Student: What is the target, and where does the binder sit?

Tutor: It is a TetR/AcrR family transcriptional regulator from Cyanophyceae. The site spans several helices and a loop, and the partner is an 88-residue minibinder. All structures and outcomes here come from computation, not from measured affinities.

Student: The target sequence is MLDQVPLDPRERILAAAETLFRQGGYSNVTMRDIAEEVGIRQASLYYHFPSKEQLFITVTEQVFARHRNGLQQAIHEAGSDLRGQLHAVSRWFISQPPLNFLSLMHTDVPTLSEEHIQRLSLIAEESVFDPLRLAFIAAQEQGQIREVKPTILAGLFLSAMDGMNFASTLPGTSPKDVIASEVISVLLDGLQPQ

The starting binder is SKKYSKKKEKEAEKILNEYLDEAIRLVDEAEKTGKKKNKEMQKVFEDSEKLMTEIFNDPEFGPDDRDRMLIIVLIIYFLNFLYIFLIR

In silico complex, binder last:
């Protein structure tokens, strides 16, 4: 019996690039670094992706698409209870390589052409920000939480998830799931209907 | 008995509060003028993470001091999210 090896070089390039960009940041990773990680010649890499910018855009769009699908599924499967939805979202983020959203949007994306900055900013909003914003809107409409601007709530929760990932790199901090549970408890206690 | 440096704690917290003040100033300026200074906010974000990492790796900082200063960094994170998504 012959085992099938995943042999799509494009997929291998995208996976290696995602890891290297996450670890080193866009500006610090070279096409040579990526080719070496995949085990191909630089010319073969350029055949698939004519520039580092195009490779980064493709990787970043895939990362955002994966998070959009994961967040939407986590929220849907948790039912209508906001507490359950936020726990499901936190478990999704914990299950993934760190998104490092602030580093991505603050450090890496601004180095791109203006049209690509605008494209990735819109995709980021639709993929990560909007699913949470809509969950907070629905919870308010159902009376689960008091009225606070849903855009503020989504931003606050996402900043806490990014902060959870940063805190996990520091010695002596709590496990991510403990941090997430505490964040959700504090947020929802502060949002109780009056 | 363990002894932590109050001098290092006070100096680090002062620097983190300066980063927080700068993040607040950048948010306020962007809201009033409609113009963002993305490189300046990026520097605030990066400098705050770097200092916090140094604090957590330095045994002269106590755990309560580390936790209190981490809260400052998390507030800087929230201001950065406001800056990216809520100020246009």

How do I tell their residues apart?

Tutor: Every residue we name above 100 is the target's; the rest are the binder's. Binder helix 2 runs past His106, Phe166 and Pro171, while helix 3 lies along Leu102, Gly155 and Gly163. Each candidate is built on the current lead and compared with it.

Student: What happens with Glu49 to Asp and Phe56 to Asn?

Tutor: Glu49 touches Phe166; Phe56 meets Leu170, Pro171 and Thr173. The pair is predicted to be very damaging. No reliable pose emerges, so the cause is unclear.

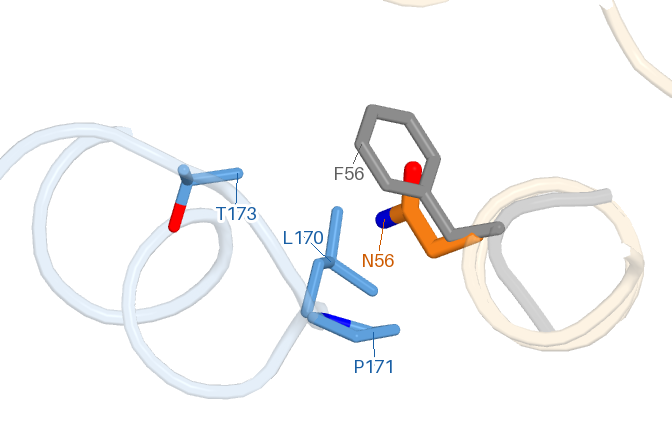
Phe56 to Asn, overlaid on the earlier pose near Leu170, Pro171 and Thr173, with the old side chain gray, the new orange and target residues blue. The close-ups each come from a single predicted structure, whose polar contacts are dashed; a bond that most other predictions lack is treated as absent in the text.

Student: And Gln42 to Glu with Asn80 to Thr?

Tutor: Both touch His106; Asn80 also hydrogen-bonds to it and meets Leu102. Computed binding goes down sharply. The placement is uncertain, though shorter threonine may miss that hydrogen bond.

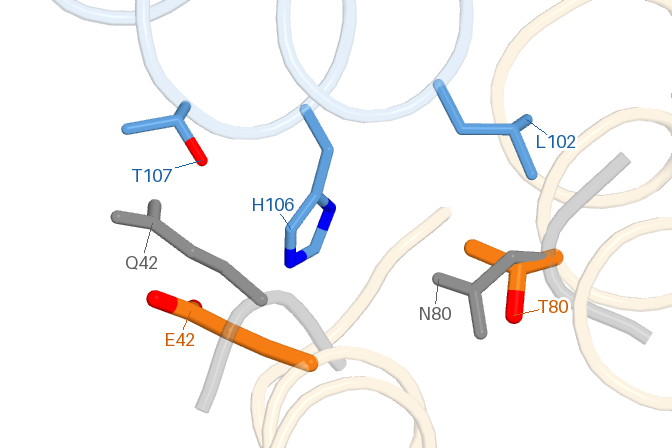
Asn80 to Thr and Gln42 to Glu near Leu102, His106 and Thr107.

Student: What about Glu49 to Gln and Phe56 to Ser?

Tutor: The old residues again face Phe166 and the Leu170 to Thr173 loop. This candidate is predicted to improve binding and becomes the current lead. Gln49 keeps Phe166, and Ser56 keeps Leu170 and Pro171. Removing a charge beside an aromatic ring may help, but neither swap is isolated.

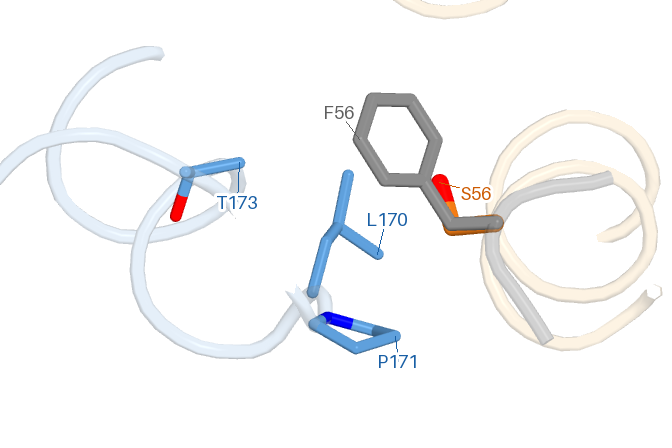
Phe56 to Ser beside Leu170, Pro171 and Thr173.

Student: How about Phe45 to Asn with Glu46 to Lys?

Tutor: Phe45 rests against Leu102 and His106, and Glu46 hydrogen-bonds to Thr107. The modelled interaction gets much weaker. Asn45 only grazes Leu102, and Lys46 only grazes Thr107, suggesting that both nonpolar cover and a polar link are lost.

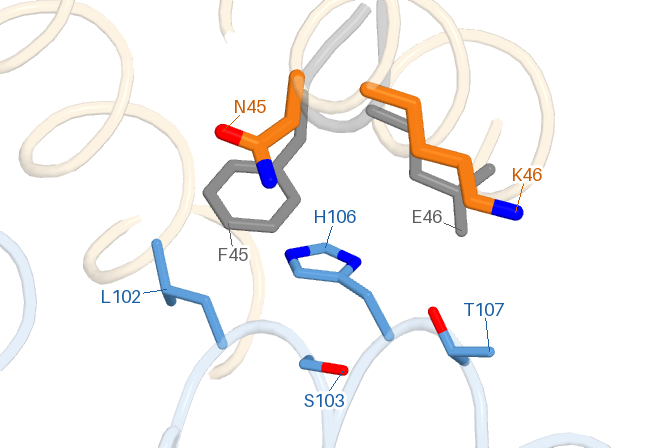
Phe45 to Asn and Glu46 to Lys near Leu102, His106 and Thr107.

Student: Suppose we swap Phe45 to Leu and Val73 to Phe?

Tutor: Phe45 spans Leu102 and His106; Val73 just brushes Phe166. This is expected to be a far weaker binder. Leu45 keeps only Leu102. Phe73 engages Phe166 while Tyr77 loses it, so the new ring may displace a useful neighbor.

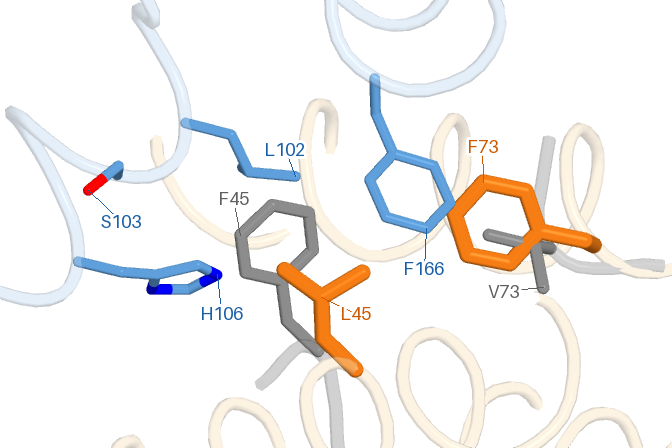
Phe45 to Leu and Val73 to Phe near Leu102, His106 and Phe166.

Student: What of Asn57 to Leu, Tyr77 to Gly and Phe81 to Gln?

Tutor: Asn57 touches Pro171. Tyr77 contacts Leu102, Asp162, Gly163 and Phe166, while Phe81 reaches Phe101, Leu102, Leu158, Ser159 and Asp162. The set is predicted to impair binding severely. No dependable pose results; removing central rings plausibly hollows out the interface, and glycine can loosen a helix.

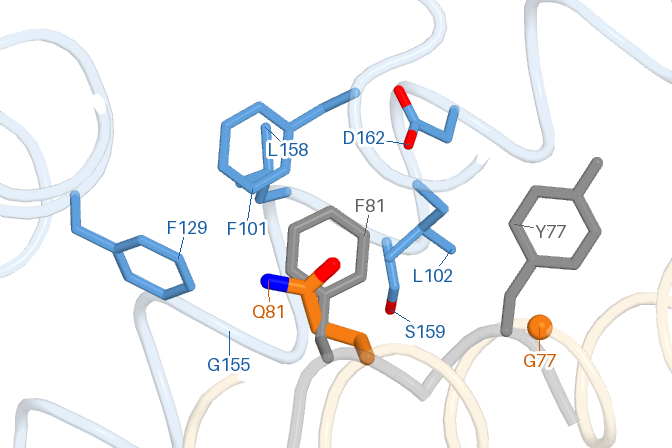
Phe81 to Gln and Tyr77 to Gly near Phe101, Leu102, Leu158 and Asp162.

Student: And Gln42 to Lys with Leu74 to Phe?

Tutor: Gln42 touches His106 and hydrogen-bonds to its backbone; Leu74 meets Gly163. The modelled interaction gets much stronger, making this the current lead. Lys42 stays against His106 without the bond, and Phe74 covers Ala160, Gly163 and Ala167. Such small residues probably leave room for a ring, though Lys42 may share the credit.

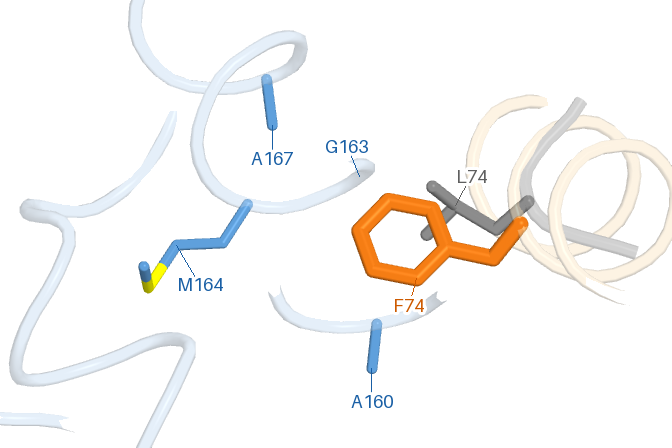
Leu74 to Phe beside Ala160, Gly163, Met164 and Ala167.

Student: What follows from Asp65 to Phe, Phe85 to Trp and Ile87 to Thr?

Tutor: Only Phe85 has steady target contacts, presently Phe101, Met105 and Ala124. Computed binding goes up, and all these swaps enter the current lead. Trp85 instead meets Glu125, Phe129 and Thr151, while Phe74 loses Ala167. The larger ring may bridge these helices better, but Phe65 and Thr87, still without steady contacts, could act indirectly.

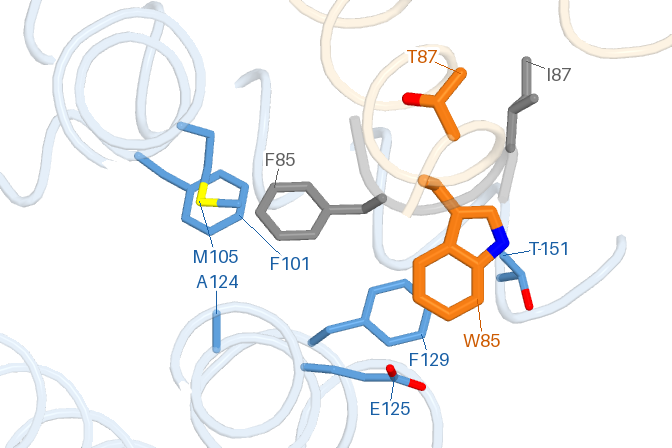
Phe85 to Trp and Ile87 to Thr near Phe101, Glu125, Phe129 and Thr151.

Student: How do Phe45 to Met, Thr53 to Met and Tyr77 to Phe fare?

Tutor: Phe45 covers Leu102 and His106, Thr53 skims Phe166 and Leu170, and Tyr77 sits between Leu102 and Phe166. The combination is predicted to be highly damaging. Phe77 keeps tyrosine's partners and Met53 meets Thr169 and Leu170, but Met45 hardly reaches His106. That gap may matter, as may Arg88 losing its salt bridge to Glu125.

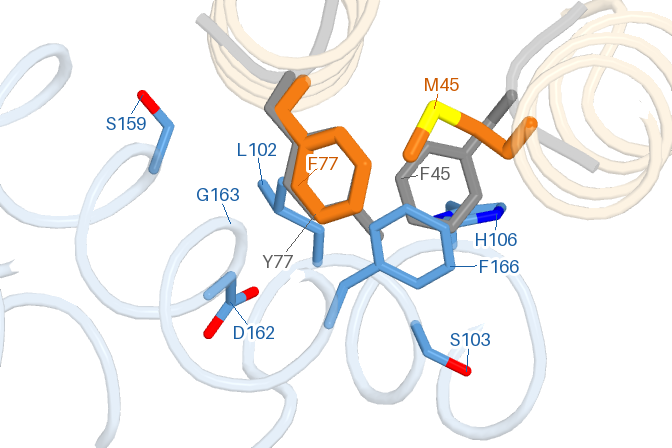
Tyr77 to Phe and Phe45 to Met near Leu102, His106, Asp162 and Phe166.

Student: And Phe45 to Asn alongside Asn57 to Trp?

Tutor: Phe45 lies against Leu102 and His106, Asn57 against Pro171. Computed binding drops steeply. Trp57 retains Pro171, whereas Asn45 has no lasting contact, pointing toward the missing ring at 45.

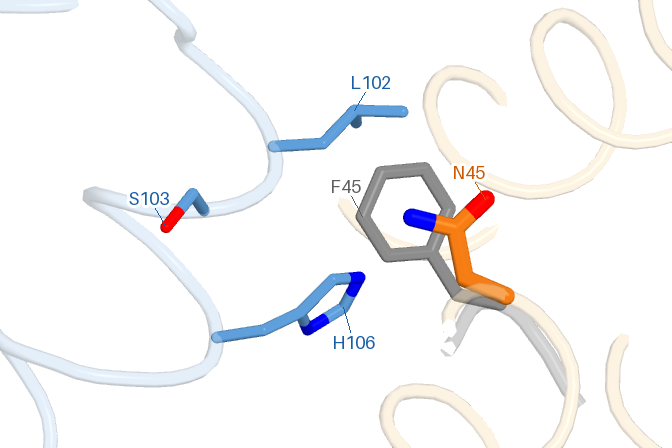
Phe45 to Asn near Leu102, Ser103 and His106.

Student: What about Phe45 to Met with Phe78 to Val?

Tutor: Phe45 faces Leu102 and His106; Phe78 covers Gly155 and Leu156. A much weaker binder is expected. Met45 loses steady contact, Val78 keeps only Leu156, and the Arg88 salt bridge disappears. Both replacements probably leave space unfilled.

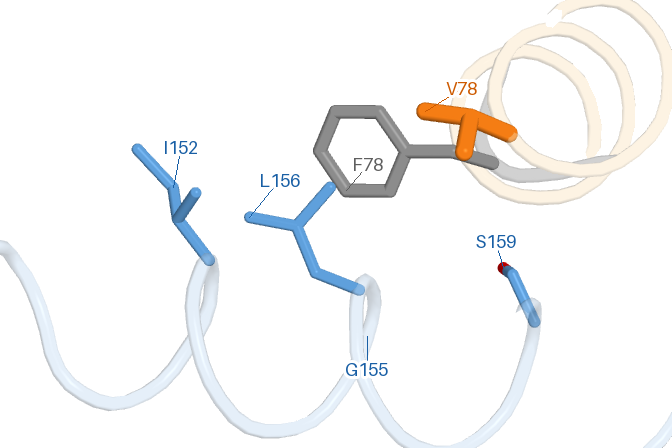
Phe78 to Val beside Ile152, Gly155, Leu156 and Ser159.

Student: Suppose we swap Phe78 to Thr and Arg88 to Lys?

Tutor: Phe78 touches Gly155 and Leu156, and Arg88 pairs with Glu125. The modelled interaction gets weaker. Lys88 preserves the salt bridge, while Thr78 keeps Leu156 and hydrogen-bonds to Ser159. That bond apparently cannot make up for uncovering Gly155, though lysine may also contribute.

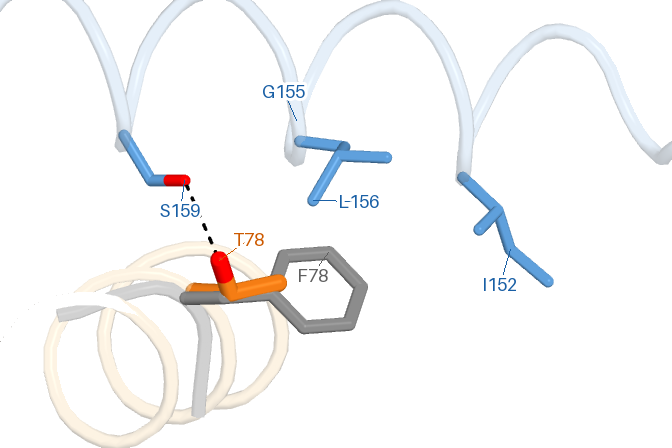
Phe78 to Thr beside Gly155, Leu156 and Ser159.

Student: How about Phe45 to Leu, Tyr77 to Trp and Ile84 to Met?

Tutor: Phe45 and Tyr77 share Leu102, with Tyr77 extending to Phe166; Ile84 meets Met105 and His106. These swaps are predicted to impair binding greatly. Tryptophan might crowd the center, but without a trustworthy pose that is speculation.

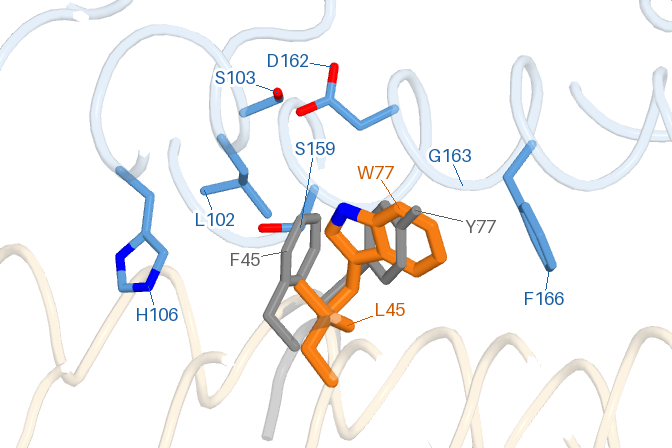
Tyr77 to Trp and Phe45 to Leu near Leu102, His106, Gly163 and Phe166.

Student: And Met41 to Lys with Glu46 to Asp?

Tutor: Met41 leans on His106, and Glu46 now only brushes Thr107. Computed binding goes down a long way. Lys41 adds a hydrogen bond to His106, but Asp46 has no steady contact. Farther off, Phe81 loses Phe101 and Leu158, and the Arg88 salt bridge breaks, suggesting a shift in how the binder sits.

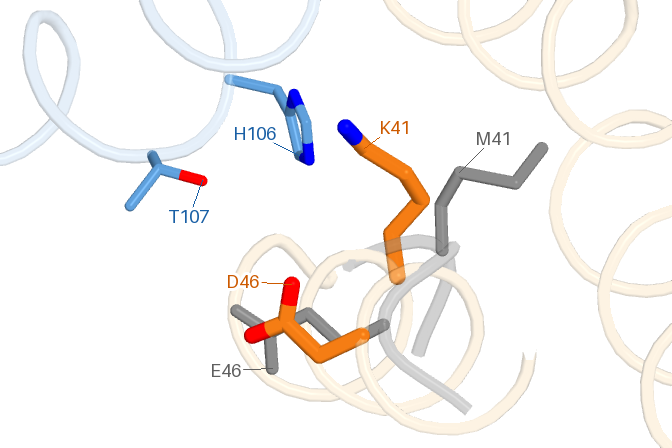
Met41 to Lys and Glu46 to Asp near His106 and Thr107.

Student: What happens with Ser56 to Glu and Phe78 to Leu?

Tutor: Ser56 adjoins Leu170 and Pro171; Phe78 lies over Gly155 and Leu156. The pair is predicted to be severely damaging. No convincing placement emerges, so either a charge by the nonpolar loop or the lost ring could be responsible.

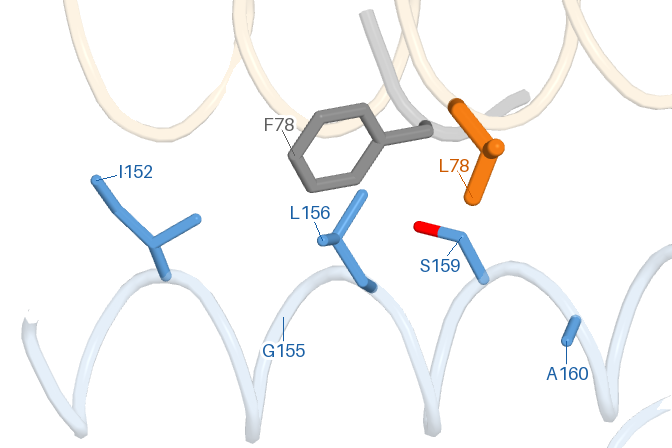
Phe78 to Leu near Gly155, Leu156, Ser159 and Ala160.

Student: What of Lys42 to Tyr and Arg88 to Asp?

Tutor: Lys42 touches His106, and Arg88 bridges to Glu125. The modelled interaction gets far weaker. Tyr42 spreads across Leu102, Ser103, His106 and Thr107, but Met41 and Phe45 lose His106. Asp88 makes no steady contact, and its negative charge probably repels Glu125.

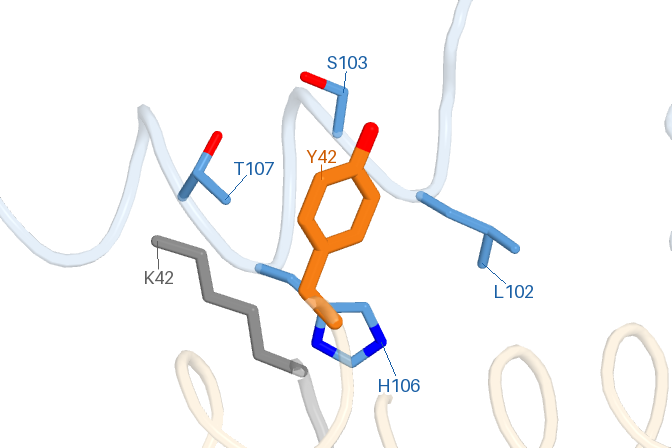
Lys42 to Tyr beside Leu102, Ser103, His106 and Thr107.

Student: And Phe45 to Leu, Phe74 to Leu and Phe78 to Tyr?

Tutor: These rings cover Leu102 and His106, Ala160 and Gly163, and Gly155 and Leu156, respectively. This is expected to be a much weaker binder. Tyr78 keeps its partners, but Leu45 loses His106, Leu74 loses Ala160, and the Arg88 salt bridge goes. Leucine seems too small at one or both positions.

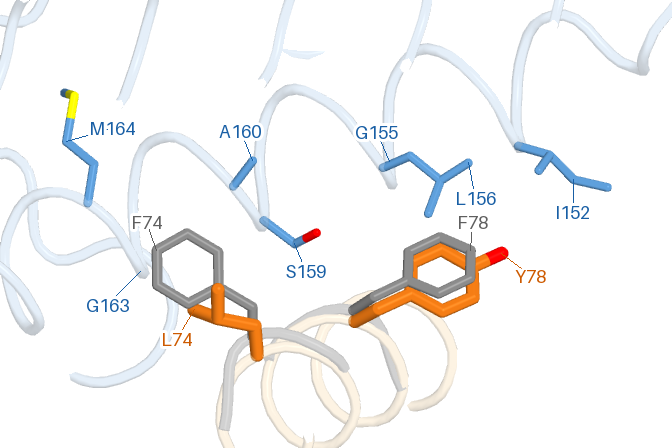
Phe78 to Tyr and Phe74 to Leu near Gly155, Leu156, Ala160 and Gly163.

Student: Which design comes out best?

Tutor: The current lead, carrying Lys42, Gln49, Ser56, Phe65, Phe74, Trp85 and Thr87. It is predicted to bind far better than the start, with a confidently modelled interface. Its sequence is SKKYSKKKEKEAEKILNEYLDEAIRLVDEAEKTGKKKNKEMKKVFEDSQKLMTEISNDPEFGPDFRDRMLIIVFIIYFLNFLYIWLTR

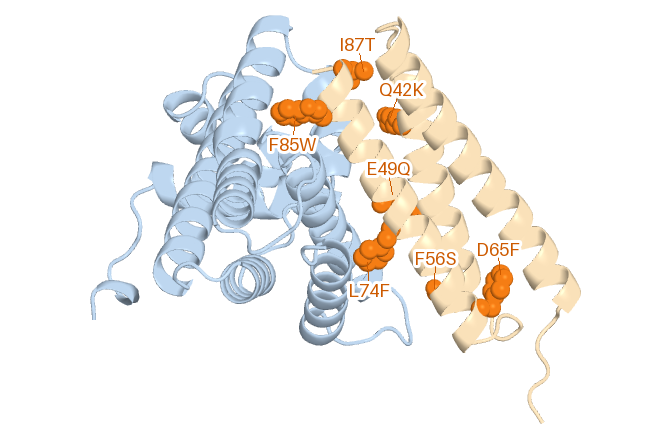
The final complex, with the target pale blue, the binder pale orange and side chains differing from the start as orange spheres.

Student: So what does this target want from a binder?

Tutor: The predictions favor aromatic side chains along helix 3: Phe74 and Phe78 over the glycine and alanine surface, Tyr77 between Leu102 and Phe166, Phe81 by Phe101 and Leu158, and Trp85 by Phe129. On helix 2 they favor Phe45 across Leu102 and His106, with neutral Gln49 and small Ser56 toward the loop. Polar links complete the interface: Asn80 to His106, and a positive residue at 88 to Glu125.

They disfavor shrinking the rings at 45 and 78, stripping those at 77 and 81, and putting an acid at 88. Extra contacts may not pay if neighbors lose theirs. Because swaps always come in groups, these preferences remain inferences about each position.